Designing a nanobody against a GemA/Gp16 family phage protein

The target is a phage protein of the GemA/Gp16 family from Pseudomonas aeruginosa, and the sequence used here may be just one domain of it. The site is a mostly helical surface with adjoining loops, where hydrophobic and charged side chains sit close together.

Target sequence: MALARGLLSKIHIARQQLGLQDDVYRQKLQVMFGKGSARDLNLRQAEQLLTEFKRLGWQRQPRKGAAGKP

The binder is a 126-residue nanobody (VHH) that starts as: QVQLVESGGGLVQPGGSLRLSCAASGSIFRASLMGWYRQAPGKQRELVAHIYVNGRTNYADSVKGRFTISRDNAKNTVYLQMNSLKPEDTAVYYCNENGLLVFLGGGGTSPAYNSWGQGTQVTVSS

Folding the sequences together gives this model.
Amino acid sequence: MALARGLLSKIHIARQQLGLQDDVYRQKLQVMFGKGSARDLNLRQAEQLLTEFKRLGWQRQPRKGAAGKP
Amino acid sequence: QVQLVESGGGLVQPGGSLRLSCAASGSIFRASLMGWYRQAPGKQRELVAHIYVNGRTNYADSVKGRFTISRDNAKNTVYLQMNSLKPEDTAVYYCNENGLLVFLGGGGTSPAYNSWGQGTQVTVSS
Repeated sequence: MALARGLLSKIHIARQQLGLQDDVYRQKLQVMFGKGSARDLNLRQAEQLLTEFKRLGWQRQPRKGAAGKP
Repeated sequence: QVQLVESGGGLVQPGGSLRLSCAASGSIFRASLMGWYRQAPGKQRELVAHIYVNGRTNYADSVKGRFTISRDNAKNTVYLQMNSLKPEDTAVYYCNENGLLVFLGGGGTSPAYNSWGQGTQVTVSS
């Protein structure tokens, strides 16, 4: 089941903003899902990966209102 | 297999300082949420501080402004600098590495790599 390109882009952006090295990122995918690439994740798995990124410290960058946030 | 070794505990007077270290052996340190917890006699283990993969930190209210968590990814080591120590800081301090959630087939999760050190005693007394 192929993952939507927009969601793949979000995963790649989140990984880069976290600073995960490629070997560590691939280890995460393999242990969490038994997969070698985010392209092979279904929607639920992709959402679970983004949740894990948040647990590791990723903060989504809002497109609007970021300057007005407290 | 991850092994965590704490050091730096001891006896110190109120107002004093200690620096705790936790050396981790293992390949996923760089992708792990690292933390310090403490447990006083008769109490539940409580969070002291987290440091996230990107360096962001979070502290218990009781230690904010006095304690600083940091990490050195090159040495696979996390530190806790404890200043202005109080008697209520007396506890066994534990290092924690939470490196991965495992998603169960039913949609649940379980931490597969939730490792703890053996603890280091900190005693703050006159």

All structures and binding outcomes here are computed predictions, with no experimental measurement behind them. Numbering is sequential along each chain and follows no antibody scheme. Each candidate carries script-chosen substitutions in the working design, meaning the best nanobody so far.

The first candidate changes tyrosine 52 to phenylalanine and valine 53 to leucine in CDR2, and asparagine 98 to aspartate in CDR3. The starting nanobody has no reliable placement on the target, so the old residues have no contacts to describe. Computed binding goes down. The candidate has no dependable pose either, which leaves the drop unexplained, and the start remains the working design.

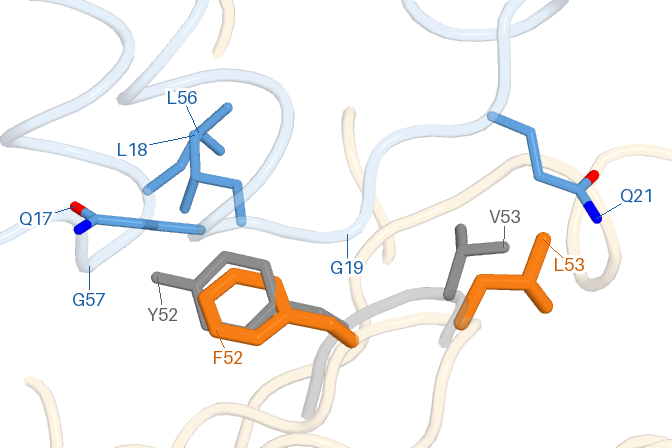
Tyrosine 52 to phenylalanine and valine 53 to leucine near target Leu18, Leu56 and Gly57, with the old binder laid onto the new pose, old side chains gray, new ones orange and target residues blue. These views use one predicted model apiece and draw its polar contacts as dashes; the text counts only contacts that most of the models share.

Asparagine 98 to aspartate is next paired with leucine 100 to glycine, also in CDR3, again with no prior contacts to go on. The pair is predicted to improve binding greatly and becomes the working design. A pose emerges in which Asp98 makes a salt bridge and a backbone hydrogen bond with target Arg55, while Gly100 grazes target Glu52 and Arg55. Aspartate did not settle the previous candidate, so removing the leucine may be what lets the opposite charges meet.

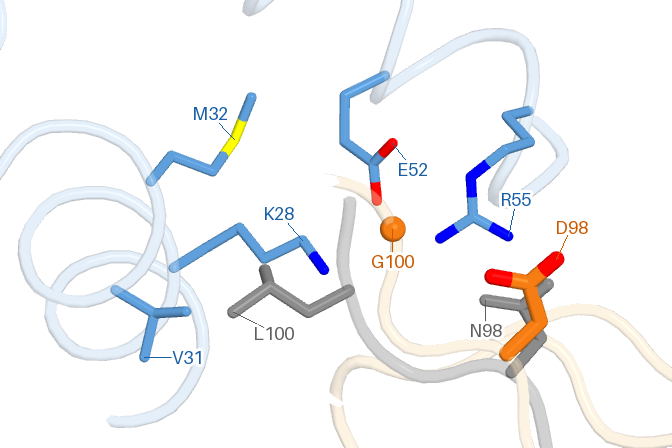
Leucine 100 to glycine and asparagine 98 to aspartate, with target Lys28, Glu52 and Arg55.

Now leucine 33 goes to glycine in CDR1 and glycine 107 to proline in CDR3. Leu33 lightly touches target Arg55 and Leu56, and Gly107 has no lasting contact. Computed binding falls steeply, and the pose becomes uncertain. The leucine may support neighboring loops, or proline may restrict CDR3 awkwardly.

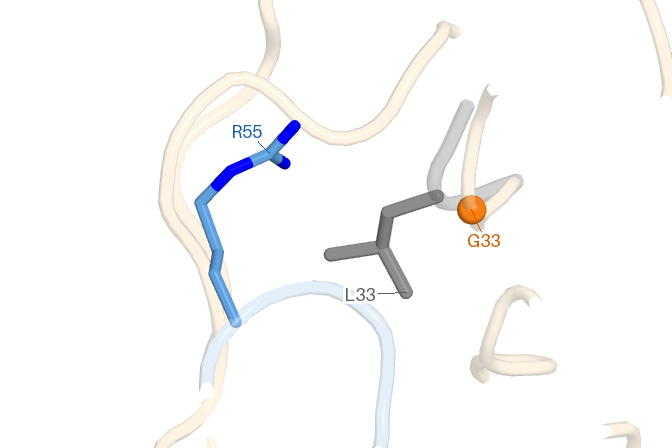
Leucine 33 to glycine beside target Arg55, with the candidate laid onto the earlier pose.

Another candidate changes glycine 99 to arginine and leucine 101 to aspartate in CDR3. Gly99 makes a backbone hydrogen bond to target Lys28, and Leu101 brushes target Met32. This is computed to be strongly unfavorable. Arg99 keeps the bond, but the nanobody shifts, leaving Asp101 just touching target Glu52. Binder Val102 gains packing on target Met32, while binder Phe103 loses its backbone bond to Met32 and its packing on target Phe33, and binder Asn54 leaves target Leu18. Both new charges lie near like charges, so repulsion is a plausible cause.

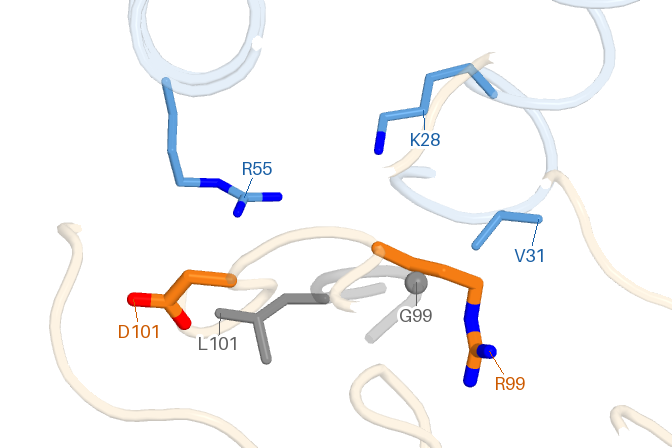
Glycine 99 to arginine and leucine 101 to aspartate, with target Lys28, Val31 and Arg55.

Alanine 31 to glutamine in CDR1 comes with tyrosine 52 to glutamine and arginine 56 to asparagine in CDR2. Ala31 rests on target Lys28 and makes a backbone hydrogen bond to it. Tyr52 covers target Leu56 and Gly57, and Arg56 bonds to the Gly57 backbone and lies against target Gln59. The set is predicted to impair binding severely, leaving no trustworthy pose. Crowding at position 31 and lost CDR2 contacts could both contribute.

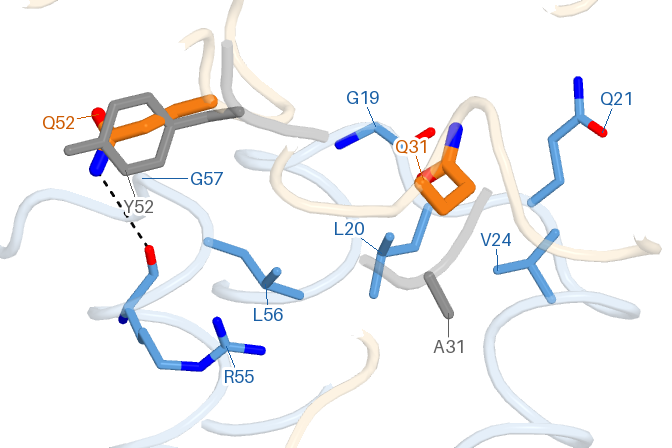
Alanine 31 to glutamine and tyrosine 52 to glutamine, with target Val24, Leu56 and Gly57.

The next candidate puts an aromatic residue in each CDR: leucine 33 to tryptophan, asparagine 54 to phenylalanine and leucine 101 to tyrosine. The leucines make only glancing contacts, whereas Asn54 sits against target Leu18 and Gly57 and hydrogen bonds to the latter's backbone. Computed binding drops sharply, with no clear placement. Phenylalanine cannot replace that side-chain bond, and any of the rings may be too bulky.

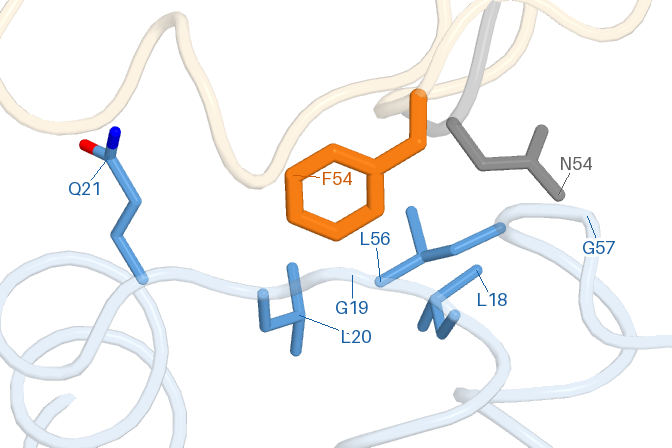
Asparagine 54 to phenylalanine near target Leu18 and Gly57, with the candidate laid onto the earlier pose.

Tyrosine 52 to phenylalanine and valine 53 to leucine return, joined by glycine 99 to tyrosine. Tyr52 lies on target Leu56 and Gly57, Val53 contacts target Leu20 and Leu56 and pairs backbones with Leu56, and Gly99 has its bond to target Lys28. Computed binding goes up, and all three enter the working design. The backbone bonds persist, while Phe52 adds packing on target Arg55, Leu53 on target Leu18, and Tyr99 on target Lys28 and Val31.

That wider nonpolar coverage seems to outweigh the contacts lost: binder Ile28 with target Gln27, binder Asn54 with target Leu18, and a salt bridge from binder Arg30 to target Asp23. No single substitution can take the credit. The same CDR2 pair appeared in the first candidate, so one poor combination need not rule out its parts.

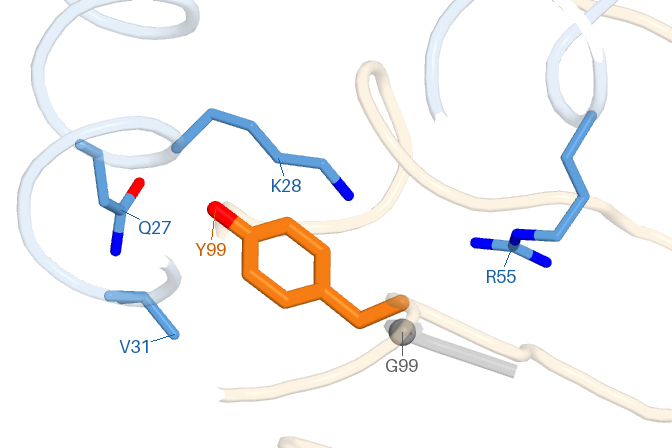
Glycine 99 to tyrosine, with target Gln27, Lys28, Val31 and Arg55.

Glycine 100 to glutamate is tested alone, at a spot that only skims target Glu52 and Arg55. It is computed to be highly unfavorable, and the pose is no longer defined. Glutamate could be repelled by Glu52, but designs with leucine here also lack a pose, which suggests a need for glycine's small size or backbone freedom.

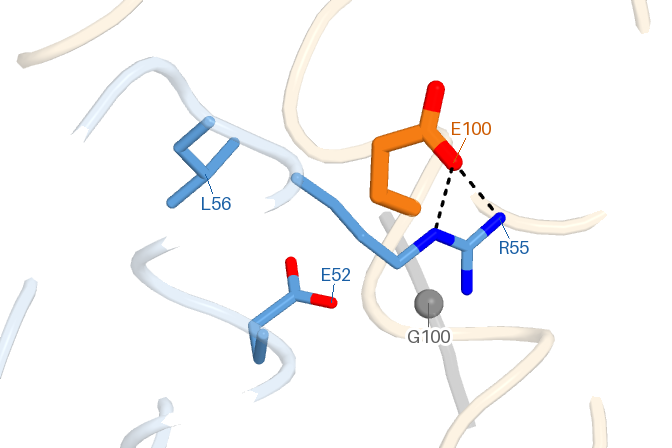
Glycine 100 to glutamate, with target Glu52, Arg55 and Leu56.

Next are alanine 31 to histidine and arginine 56 to threonine. Ala31 has its backbone bond to target Lys28, and Arg56 reaches target Gly57 and Gln59. The pair is predicted to impair binding heavily, and the nanobody cannot be placed reliably. Histidine may crowd the target helix, while threonine is probably too short to stand in for arginine.

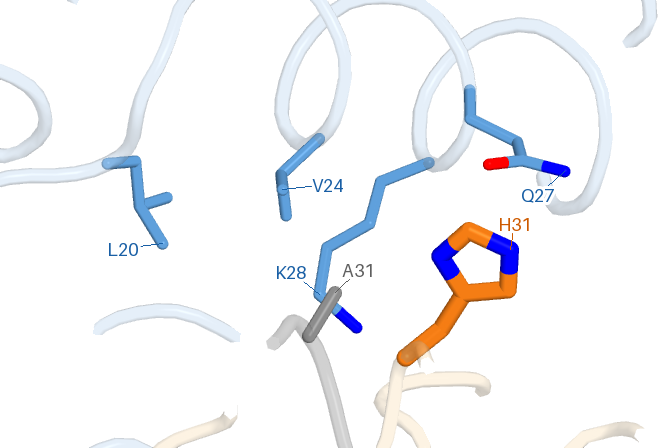
Alanine 31 to histidine, with target Leu20, Val24, Gln27 and Lys28.

Another candidate combines isoleucine 28 to leucine in CDR1, leucine 53 to isoleucine in CDR2 and alanine 112 to proline in CDR3. Ile28 grazes target Gln27, Ala112 grazes target Val31, and Leu53 nestles among target Leu18, Leu20 and Leu56. Computed binding goes far down. Ile53 misses Leu20, Pro112 has no steady contact, and binder Phe103 loses its bond to target Met32 and its packing on target Gln48. Binder Arg30 and Asn54 regain their earlier contacts, but a poorer fit at 53 or a proline-induced change in CDR3 may matter more.

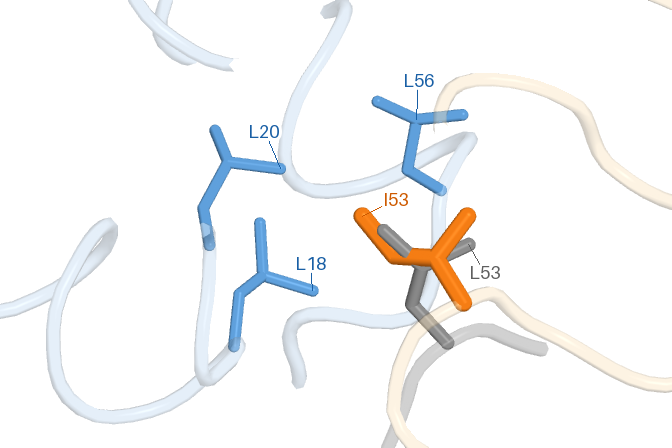
Leucine 53 to isoleucine, with target Leu18, Leu20 and Leu56.

Glycine 105 to proline alters a CDR3 residue with no persistent target contact. The substitution is predicted to improve binding and joins the working design. Pro105 makes no steady contact either, so the contacts do not explain the gain. One possibility is that proline stiffens the loop in a shape suited to presenting nearby Phe103.

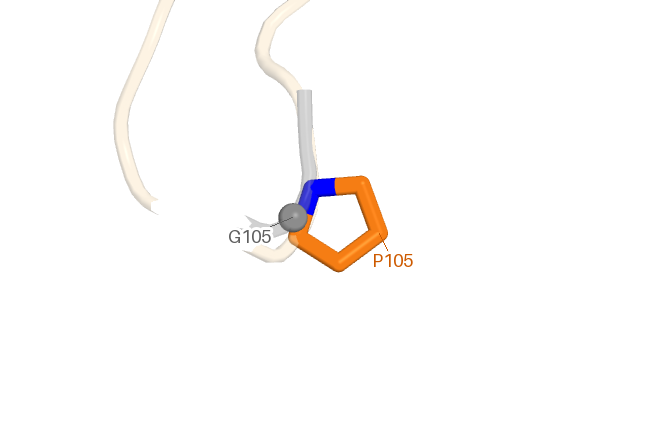
Glycine 105 to proline, with no target residue near enough to draw.

Arginine 56 to leucine is then paired with tyrosine 99 to leucine. Arg56 engages target Gly57 and Gln59, and Tyr99 lies across target Lys28 and Val31. The result is computed to be very unfavorable, without a credible pose. Leucine cannot donate arginine's side-chain hydrogen bond, and it may cover the helix less well than the tyrosine ring.

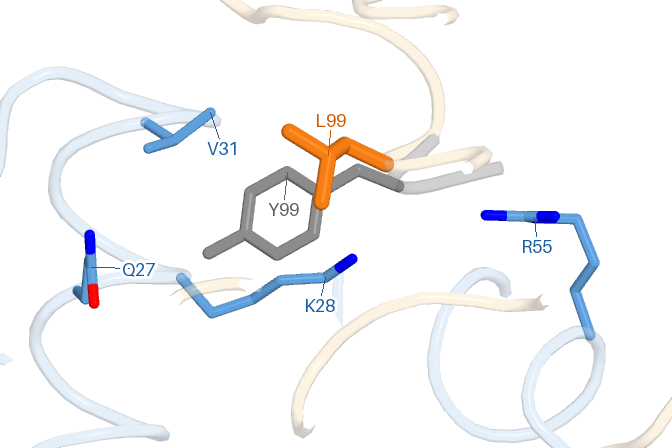
Tyrosine 99 to leucine, with target Gln27, Lys28, Val31 and Arg55.

The following candidate changes alanine 31 to glutamine, phenylalanine 52 to leucine and glycine 100 to proline. Ala31 sits against target Lys28, Phe52 spans target Arg55 through Gly57, and Gly100 lies at the edge of target Glu52 and Arg55. Computed binding plunges and the placement becomes unreliable. Added bulk at 31, the missing ring at 52 and a constrained backbone at 100 are all suspects.

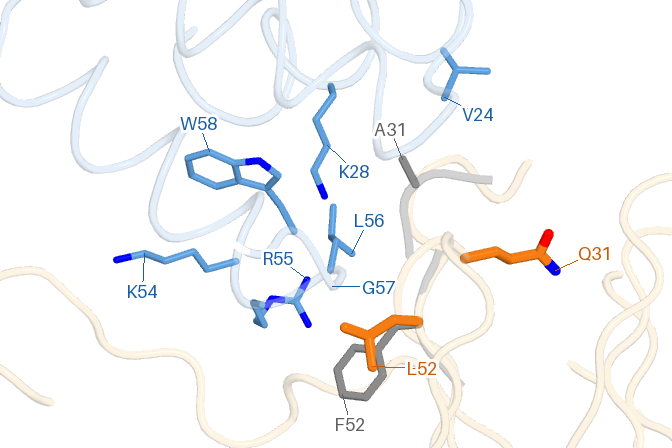
Alanine 31 to glutamine and phenylalanine 52 to leucine near target Lys28, Arg55 and Leu56, with the candidate laid onto the earlier pose.

Serine 32 to lysine in CDR1 comes with leucine 53 to tyrosine and leucine 101 to arginine. Ser32 brushes target Leu56, Leu101 brushes target Met32, and Leu53 occupies the target's leucine patch. These are predicted to impair binding. Lys32 and Arg101 remain marginal contacts, Tyr53 keeps the patch and adds target Val24, and the binder's Arg30 salt bridge and Asn54 packing on target Leu18 return. The contacts do not account for the decline, though extra positive charge near target Lys28 and Arg55 might.

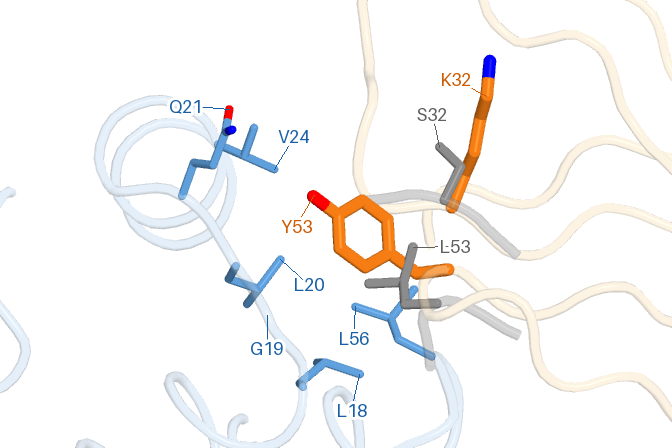
Leucine 53 to tyrosine and serine 32 to lysine, with target Leu18, Leu20, Val24 and Leu56.

Leucine 33 to isoleucine is tried by itself, at a residue that now packs against target Arg55. Computed binding goes down. Ile33 keeps that contact, but binder Phe52 loses its own packing on Arg55, even as binder Tyr99 gains a backbone bond to it and binder Arg30 pairs with target Asp23. Branching closer to the backbone may disturb the fit around the target arginine.

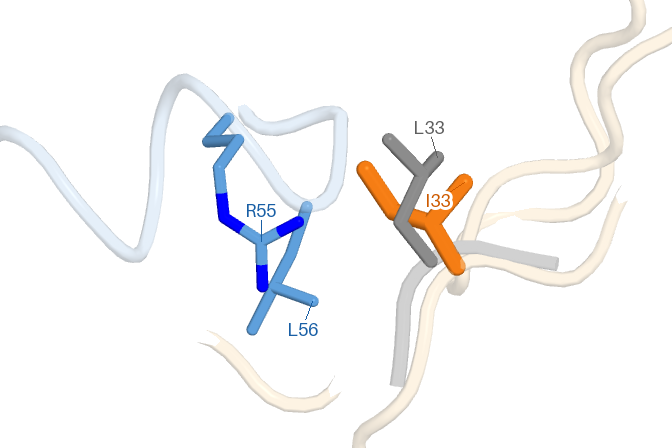
Leucine 33 to isoleucine, with target Arg55 and Leu56.

Serine 32 to valine accompanies leucine 53 to isoleucine. Both old residues meet target Leu56, the serine faintly and the leucine as part of its patch. The pair is computed to be strongly unfavorable. Ile53 retains the leucine's contacts this time, and Val32 skims target Lys28 and Leu56. However, binder Arg30, Leu33 and Tyr99 lose their packing on target Val24, Arg55 and Lys28, respectively. The beta-branched side chains may nudge their neighbors out of position.

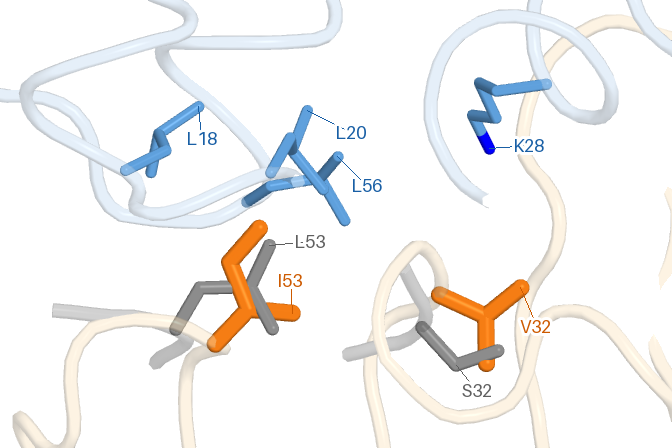
Leucine 53 to isoleucine and serine 32 to valine, with target Leu18, Leu20, Lys28 and Leu56.

At the same positions, with the same starting contacts, another candidate changes serine 32 to glycine and leucine 53 to glutamate. Computed binding falls a long way, and no convincing pose remains. Burying a carboxylate among leucines is likely to be costly, and glycine may also loosen CDR1.

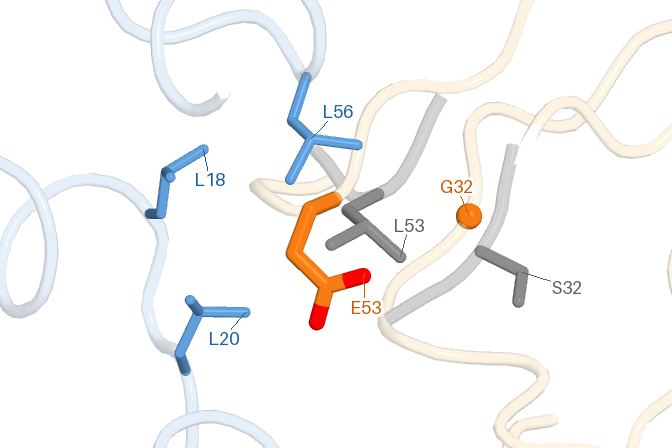
Leucine 53 to glutamate and serine 32 to glycine, with target Leu18, Leu20 and Leu56.

Alanine 31 to phenylalanine is combined with valine 102 to arginine in CDR3. Ala31 lies close against target Lys28, while Val102 lightly meets target Val31 and Met32. This is predicted to impair binding greatly, and the pose is unresolved. The ring may not fit in alanine's space, and arginine would bring a charge to a nonpolar surface.

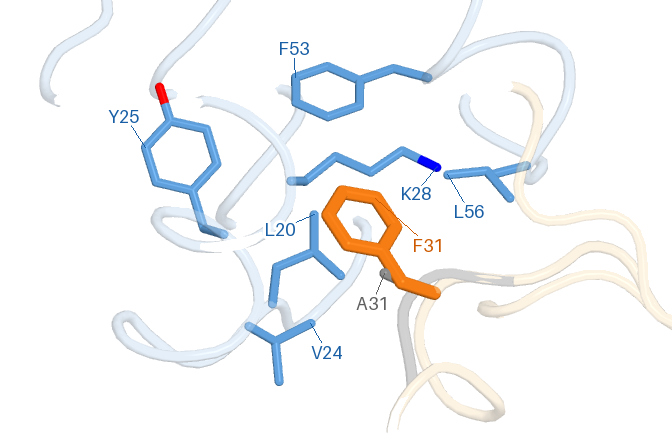
Alanine 31 to phenylalanine, with target Leu20, Val24, Lys28 and Leu56.

The best design overall is the one completed by glycine 105 to proline. It also carries tyrosine 52 to phenylalanine, valine 53 to leucine, asparagine 98 to aspartate, glycine 99 to tyrosine and leucine 100 to glycine. Its computed binding is far better than that of the start, although its predicted interface is only moderately confident.

Final sequence: QVQLVESGGGLVQPGGSLRLSCAASGSIFRASLMGWYRQAPGKQRELVAHIFLNGRTNYADSVKGRFTISRDNAKNTVYLQMNSLKPEDTAVYYCNEDYGLVFLPGGGTSPAYNSWGQGTQVTVSS

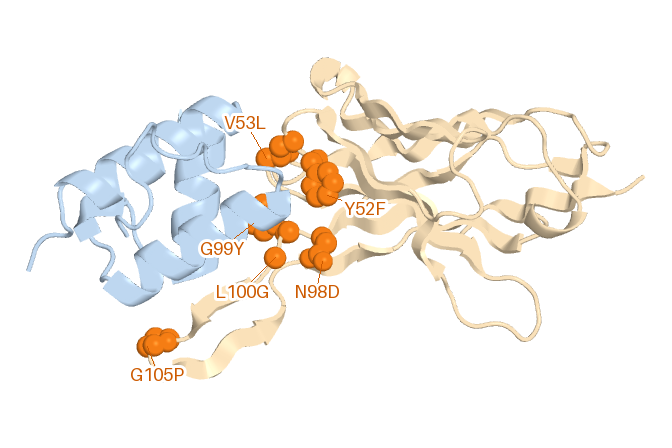
The whole final complex, with the target pale blue, the binder pale orange and side chains that differ from the start as orange spheres.

For this target, the predictions favor nonpolar packing held in register by backbone hydrogen bonds. In CDR2, that means an aromatic ring at 52 over target Arg55 through Gly57, leucine at 53 against target Leu18, Leu20 and Leu56, and the donors Asn54 and Arg56 facing the backbone of target Gly57. In CDR3, they favor aspartate at 98 for target Arg55, tyrosine at 99 across target Lys28 and Val31, glycine at 100 and proline at 105, with Phe103 on target Met32, Phe33 and Gln48. In CDR1, Arg30 rests on target Val24, a small Ala31 fits against target Lys28, and leucine is preferred over isoleucine at 33.

The predictions argue against glutamate at 100. They also disfavor larger residues at 31, isoleucine or a charge at 53, replacing the binder's Arg56, and charges at 99, 101 or 102, although those warnings are less certain because each comes from substitutions made in combination.